The target was an alpha/beta fold hydrolase from Myxococcia.

Target sequence: MEEAVRVPCDTFELEGRLSHSPNASLAVVVCHPHPKMGGDMHSPPVDWVRRALASRGAAVLRFNFRGTGASGGKHGGGHAEIEDVAAALRFLAGHAPRARLALVGYSFGALVAARAAALREDLFALGLIAPPLAMTRLPPLSARLFPAGLCAVAGTRDDFCPVEALQAWAAKSGATVELLSDEDHFLAGARDRLERIFGSWLDPDAA

Starting minibinder sequence: MLTPEEREEFRELYARLMDKDNPDYEENLKDFLELLEEFADVLRQIKDEDKVARLLYMILRGFVRAIN

Structure prediction before any mutation:
Amino acid sequence: MEEAVRVPCDTFELEGRLSHSPNASLAVVVCHPHPKMGGDMHSPPVDWVRRALASRGAAVLRFNFRGTGASGGKHGGGHAEIEDVAAALRFLAGHAPRARLALVGYSFGALVAARAAALREDLFALGLIAPPLAMTRLPPLSARLFPAGLCAVAGTRDDFCPVEALQAWAAKSGATVELLSDEDHFLAGARDRLERIFGSWLDPDAA
Amino acid sequence: MLTPEEREEFRELYARLMDKDNPDYEENLKDFLELLEEFADVLRQIKDEDKVARLLYMILRGFVRAIN
């Protein structure tokens, strides 16, 4: 069950949807893919991650970046959106004040999430789905900063996130890698696998 | 390497982007060129022509679907 919310950000507001869980131990912001390539908070990988986490008791906020949907501002190419993530995390922390904060991003959202995470030391976990490593570099990250882990996920046919590039980045960062056999960048067949990967975040004792 | 079906779709998507009878033509073209500028440096570094073609196809397809 989601509620429509407005997230204050600088001089405007971001459109969002909140899966309520005020007593949750985990609160997750989910960042959407490139809006000029059809991405928004309803993109299927975003919804699949949200569903897996919310059904297991997490508070989950998905939101539209600046310039997307009913959000204010203009698309910033992945730099200005760092402030959007910070605003989303502040909003969600207010909703679930005892929760550990985590961040997940898909494609463009993975780039922005990585950039936002690099400026913080308060994230419990970070998940990067199909980060666009063929198109840009991610900031330096270390898995040691994320008590529940740094996870990178990509399809084996993803031209924007080649397997070799993802594995090299993971070796430097300490990230775990989940490769989705025969999936491309759009992950059309990956629902069950993504739901399993991120659903496991709410069972740390099973690890 | 694009399949024959993907090459046909590419031609259709390009024709839709370049349709000057569309009242949003100038805005759409401006937005598409801005999207390409976000990827320009990386696209210039890729030497595999088949990979460049596939990435351009994916960018065009994503963009045109988003404006419809």

All structures and binding outcomes described here were predicted by computation, and none came from an assay.

## Variant 1: E38L, V42F, K51W

Predicted affinity after the binder swaps E38L, V42F and K51W stood below that of the starting design, which remained the incumbent. On binder helix 2, E38 had hydrogen-bonded to target H34 and H75, and V42 had rested against target M135. K51, on helix 3, had only grazed target D159. The variant could not be placed reliably, so its contacts were unknown. Leucine cannot make glutamate's side-chain hydrogen bonds, which was one possible cost.

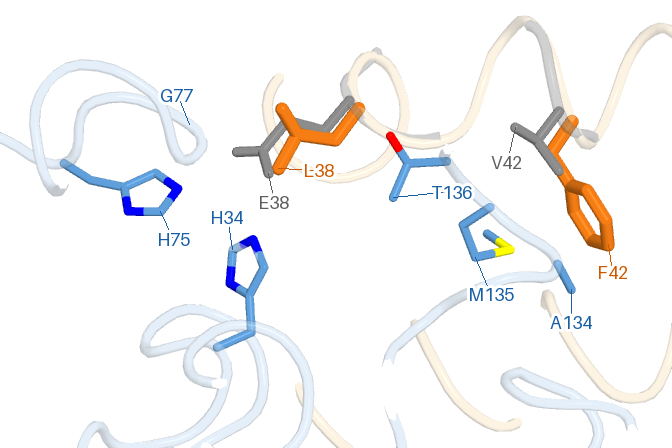
E38L and V42F laid onto the earlier pose near target H34, H75 and M135, with old side chains gray, new ones orange and target residues blue. In every panel, a dashed line is a polar contact in that particular model; a bond that most other predictions lack is treated as absent in the text.

## Variant 2: E38G, R54K

With E38G and R54K, the binder was predicted to hold the target less firmly. The swaps removed the side chain that reached target H34 and H75, along with the helix 3 arginine that formed a salt bridge with target D159. No dependable pose emerged. Glycine may also have destabilized helix 2, since its flexibility favors the unfolded state.

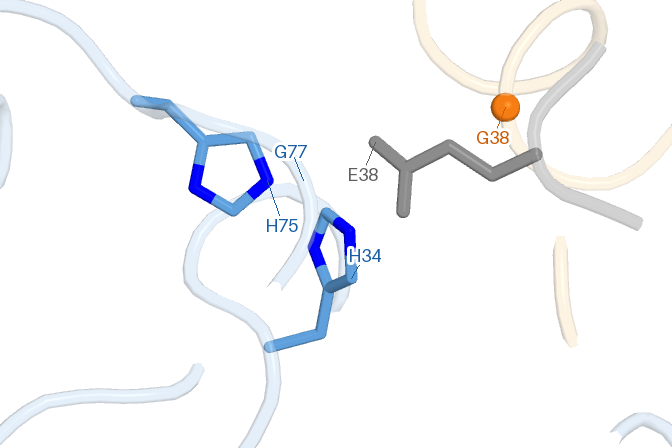
E38G with target H34, H75 and G77.

## Variant 3: L35Q

The L35Q form of the binder gripped the target less tightly in the prediction. Binder L35, on helix 2, had nestled against target H34, K36 and M37. Although the new complex was too uncertain to interpret, this lone swap suggested that the patch suited a hydrophobic side chain better than a polar amide, which is costly to bury without a partner.

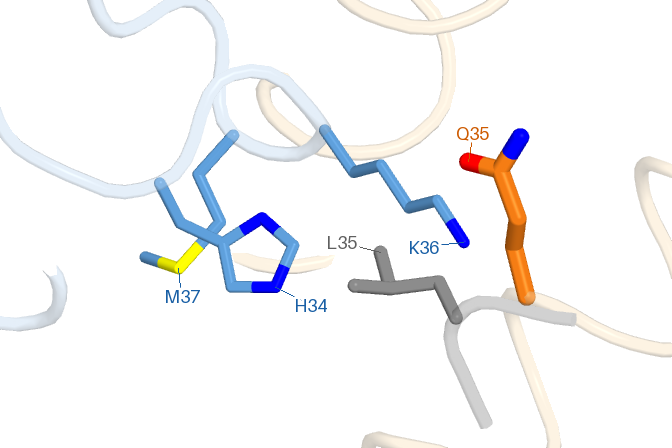
L35Q with target H34, K36 and M37.

## Variant 4: R54K

The modelled grip of the R54K variant neither tightened nor loosened appreciably, and the swap was not kept. Binder R54 had lain against target D159 in a salt bridge, whereas lysine found no lasting partner. That bridge therefore seemed dispensable, pointing to E38G as the likelier cause of the loss in variant 2.

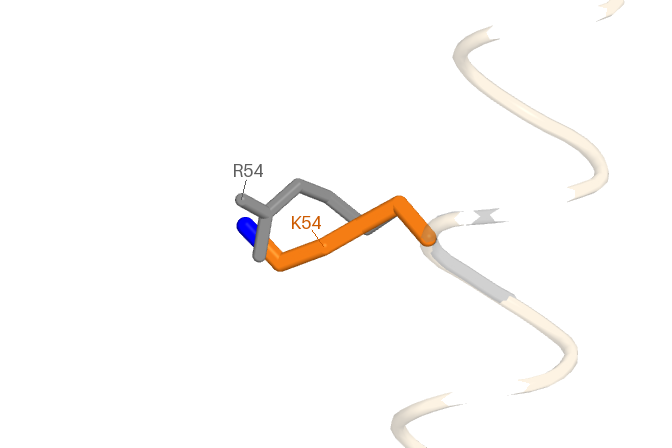
R54K with the old binder laid onto the new pose and no target residue close enough to draw.

## Variant 5: D31Y, I59F, F63E

Together, D31Y, I59F and F63E moved predicted binding downward. The original residues had made only light contact: D31 on helix 2 with target K36, I59 on helix 3 with target M37, M135 and F160, and nearby F63 with target K36 and M37. Added bulk or a charge beside methionine might have fitted poorly, but without a trustworthy pose the cause stayed open.

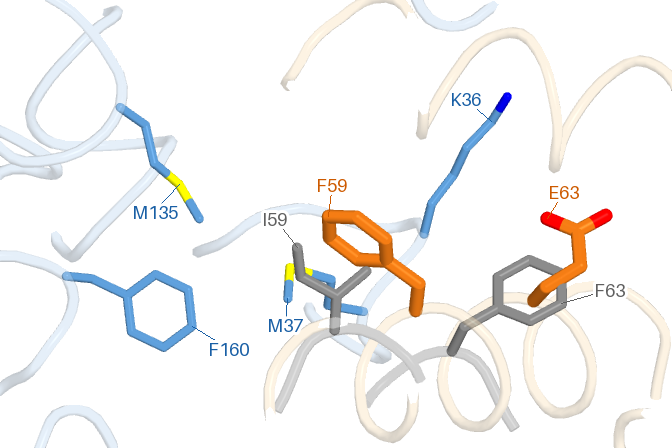
I59F and F63E with target K36, M37, M135 and F160.

## Variant 6: L35V, E38P, K51V

Computed affinity after L35V, E38P and K51V fell below the incumbent's. Valine shortened the binder side chain facing target H34, K36 and M37, while proline removed the hydrogen bonds to target H34 and H75 and may have distorted helix 2. Binder K51 had little contact to lose. The variant's placement was uncertain, and no swap could be singled out.

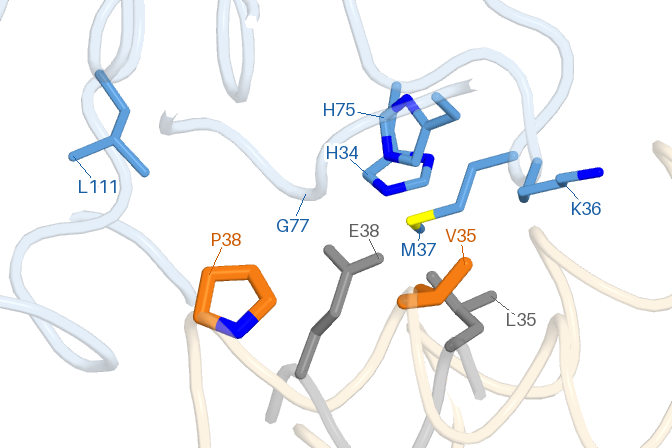
L35V and E38P with target H34, K36, M37 and H75.

## Variant 7: L35E, R54E

With L35E and R54E, the modelled binder held the target less firmly. One glutamate replaced the leucine lying against target H34, K36 and M37, and the other replaced the arginine paired with target D159. Burial of the first charge and repulsion of the second were plausible penalties, though there was no reliable structure to check them against.

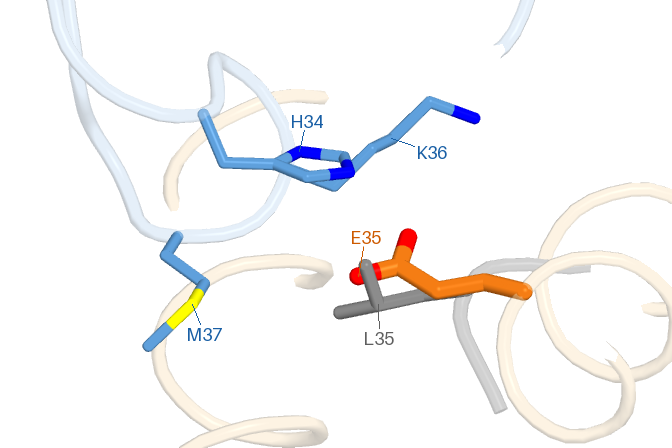
L35E with target H34, K36 and M37.

## Variant 8: L35Y, M58W, F63R

The form carrying L35Y, M58W and F63R was predicted to grip less tightly. Binder M58, on helix 3, had leaned on target F160 and F186. Large rings there and at binder position 35 may have crowded occupied sites, and arginine at 63 risked repelling target K36. The new contacts could not be established.

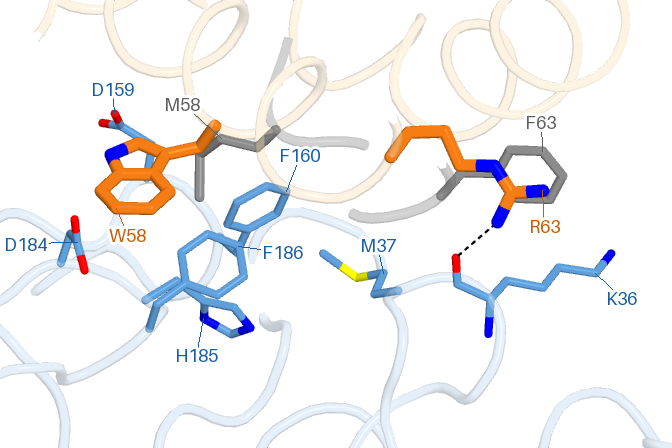
M58W and F63R with target K36, M37, F160 and F186.

## Variant 9: D31F, E38R, M58Y

The computed grip of the D31F, E38R and M58Y variant loosened. The binder again lost the glutamate that bonded to target H34 and H75, and it gained rigid rings at positions that had faced target K36, F160 and F186. Arginine cannot accept hydrogen bonds as glutamate does, but an unsettled pose and simultaneous swaps left its share unclear.

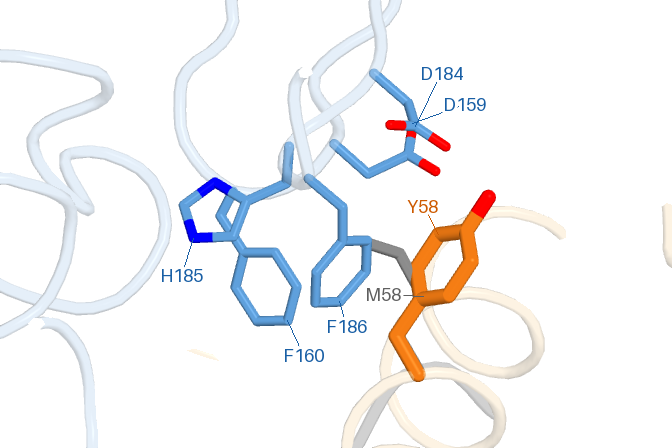
M58Y laid onto the earlier pose near target D159, F160 and F186.

## Variant 10: E34K, E38R, L43I

For E34K, E38R and L43I, the direction of predicted binding was downward, leaving the starting design as incumbent. Binder E34 had formed a salt bridge with target K36, and E38 had engaged target H34 and H75, while L43 had no consistent contact. No convincing pose was found. Reversing both charges probably made this face of helix 2 a poor match for the target's lysine and histidines.

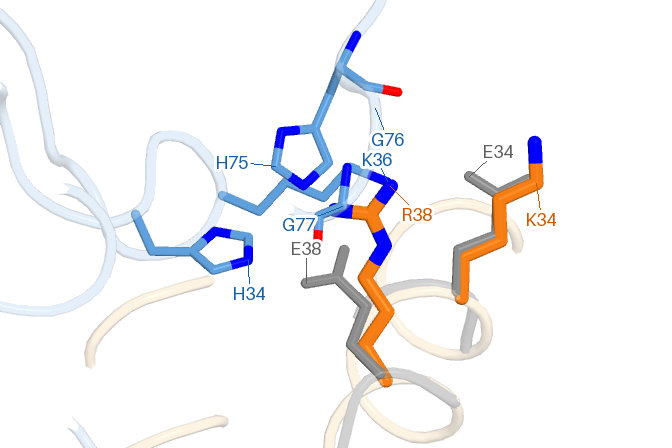
E38R and E34K laid onto the earlier pose near target H34, K36 and H75.

## Variant 11: M58L

Predicted affinity after M58L stood far above that of the incumbent, which this variant replaced. Methionine had contacted target F160 and F186, whereas leucine settled against target D159 and F160. On binder helix 2, V42 gained contact with target T136, and Q45 formed a hydrogen bond to target R137. The shorter, branched side chain may have let the whole binder seat better. That reading also fitted the losses with tryptophan and tyrosine here, although neither had been tested alone.

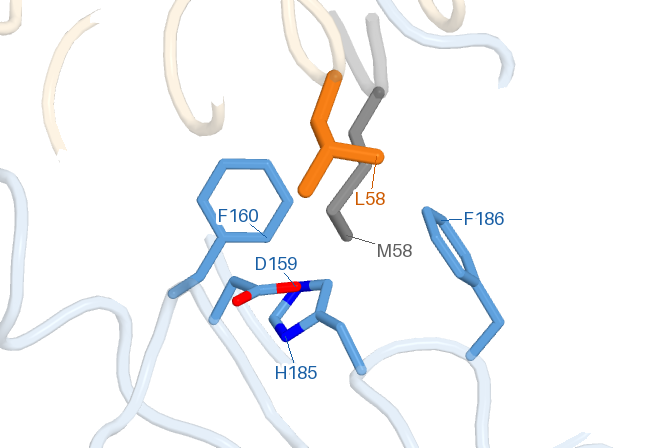
M58L with target D159, F160, H185 and F186.

## Variant 12: Q45M

With Q45M, the binder was predicted to hold the target far less firmly, so glutamine stayed. Its hydrogen bond from helix 2 to target R137 gave way to a glancing contact, and binder L55 lost its packing against target A134. Methionine lacks the amide oxygen that can accept a bond from arginine, suggesting that this polar link helped position the incumbent.

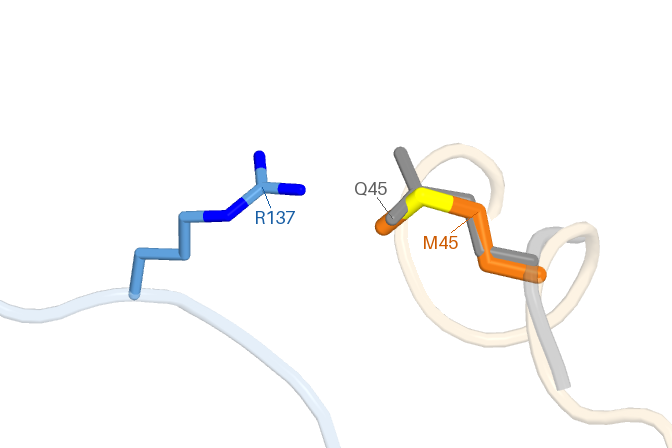
Q45M with target R137.

## Variant 13: I59M, G62Q

The I59M and G62Q form gripped more tightly in the prediction and became the incumbent, retaining M58L. On binder helix 3, M59 lay against target M135 and F160, as isoleucine had. G62 had only skimmed target K36 and M37, but glutamine pressed against target M37 and F186. Binder E38 and F39 gained packing with target H34, while binder L55 and A66 parted from target A134 and M37, respectively. Filling the space beside glycine and steadying the helix were plausible benefits, but neither swap was isolated.

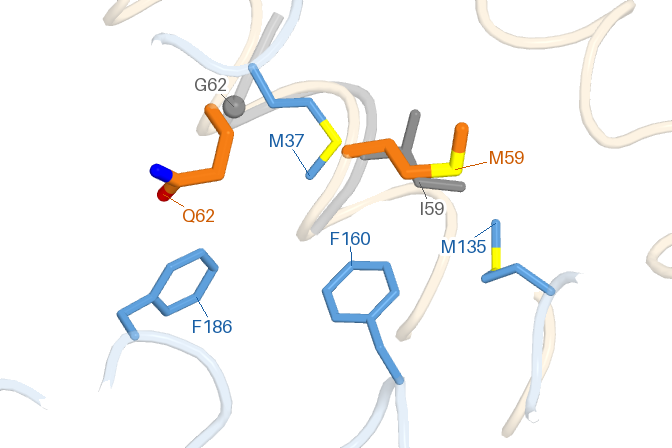
I59M and G62Q with target M37, M135, F160 and F186.

## Variant 14: D24K, F39Y, V42G

The modelled grip of the D24K, F39Y and V42G variant tightened, and all three swaps were carried forward. Binder position 24, in a loop, had no stable target contact before or after. On helix 2, Y39 kept phenylalanine's contacts with target H34 and M135. V42 had rested on target M135 and T136, whereas glycine only brushed target A134 and M135. Binder L35 gained packing with target M37, and binder E38 with target H75. Removing valine might have let the helix settle differently, but the contacts did not clearly explain the gain.

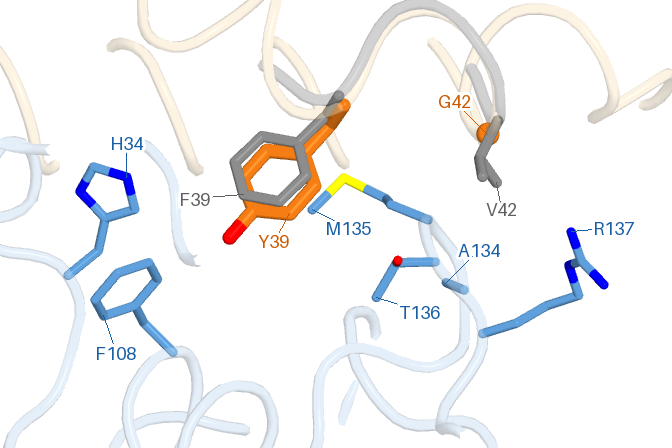
F39Y and V42G with target H34, A134, M135 and T136.

## Variant 15: D31E

D31E moved predicted binding in no clear direction, and the incumbent stayed. Aspartate on binder helix 2 had scarcely reached target K36, while the longer glutamate formed a salt bridge with it. The bridge may have added little because binder E34 already paired with that lysine, or because water competes well for charged groups.

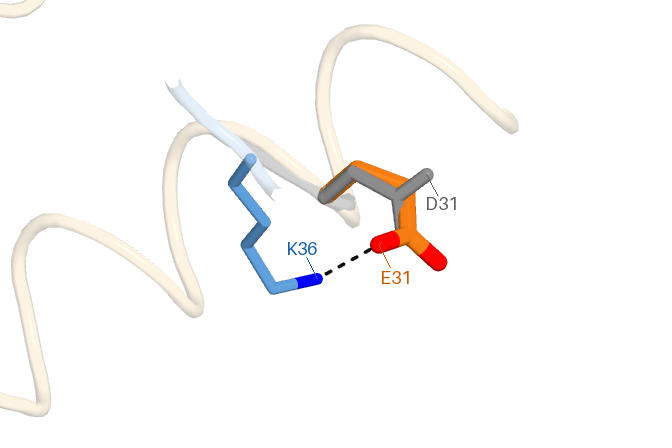
D31E with target K36.

## The resulting design

The best design was variant 14, carrying D24K, F39Y, V42G, M58L, I59M and G62Q. Its predicted binding was far better than the starting design's, and its interface was modelled with confidence.

Final sequence: MLTPEEREEFRELYARLMDKDNPKYEENLKDFLELLEEYADGLRQIKDEDKVARLLYLMLRQFVRAIN

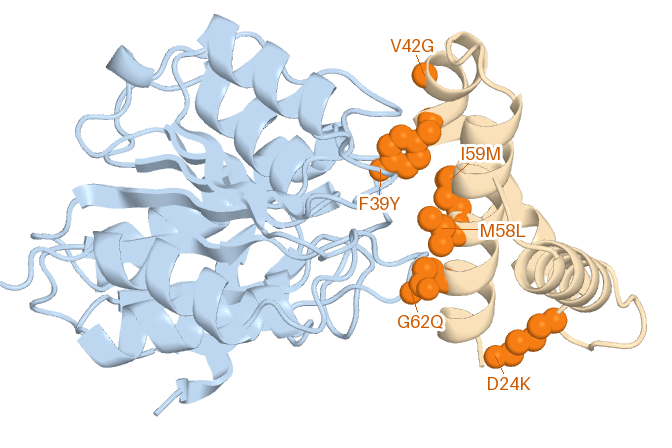
The whole final complex, with the target pale blue, the binder pale orange and side chains that differ from the start as orange spheres.

## What the predictions favored

The predictions favored a hydrophobic face across binder helices 2 and 3, bordered by polar contacts. On helix 2, that meant leucine at 35 against target H34, K36 and M37, an aromatic ring at 39 against target H34 and M135, and leucine at 43 against target M135. Glutamates at binder 34 and 38 served target K36 and the target H34/H75 pair, respectively. Glutamine at 45 was strongly preferred to methionine when tested, although its bond to target R137 was not among the final contacts.

On helix 3, binder L55, L58 and M59 covered the patch around target M135 and F160, with leucine at 58 the clearest single gain. Binder Q62 extended the interface to target M37 and F186, and F63 lay against target K36. Support for M59, Q62, Y39, G42 and K24 came only from combined swaps.

The predictions argued against polar residues at binder 35 and, less directly, against replacing E38, reversing interface charges or putting large rings at 58. Salt bridges alone were a poor guide, since neither losing one at binder 54 nor adding one at 31 appreciably changed predicted binding.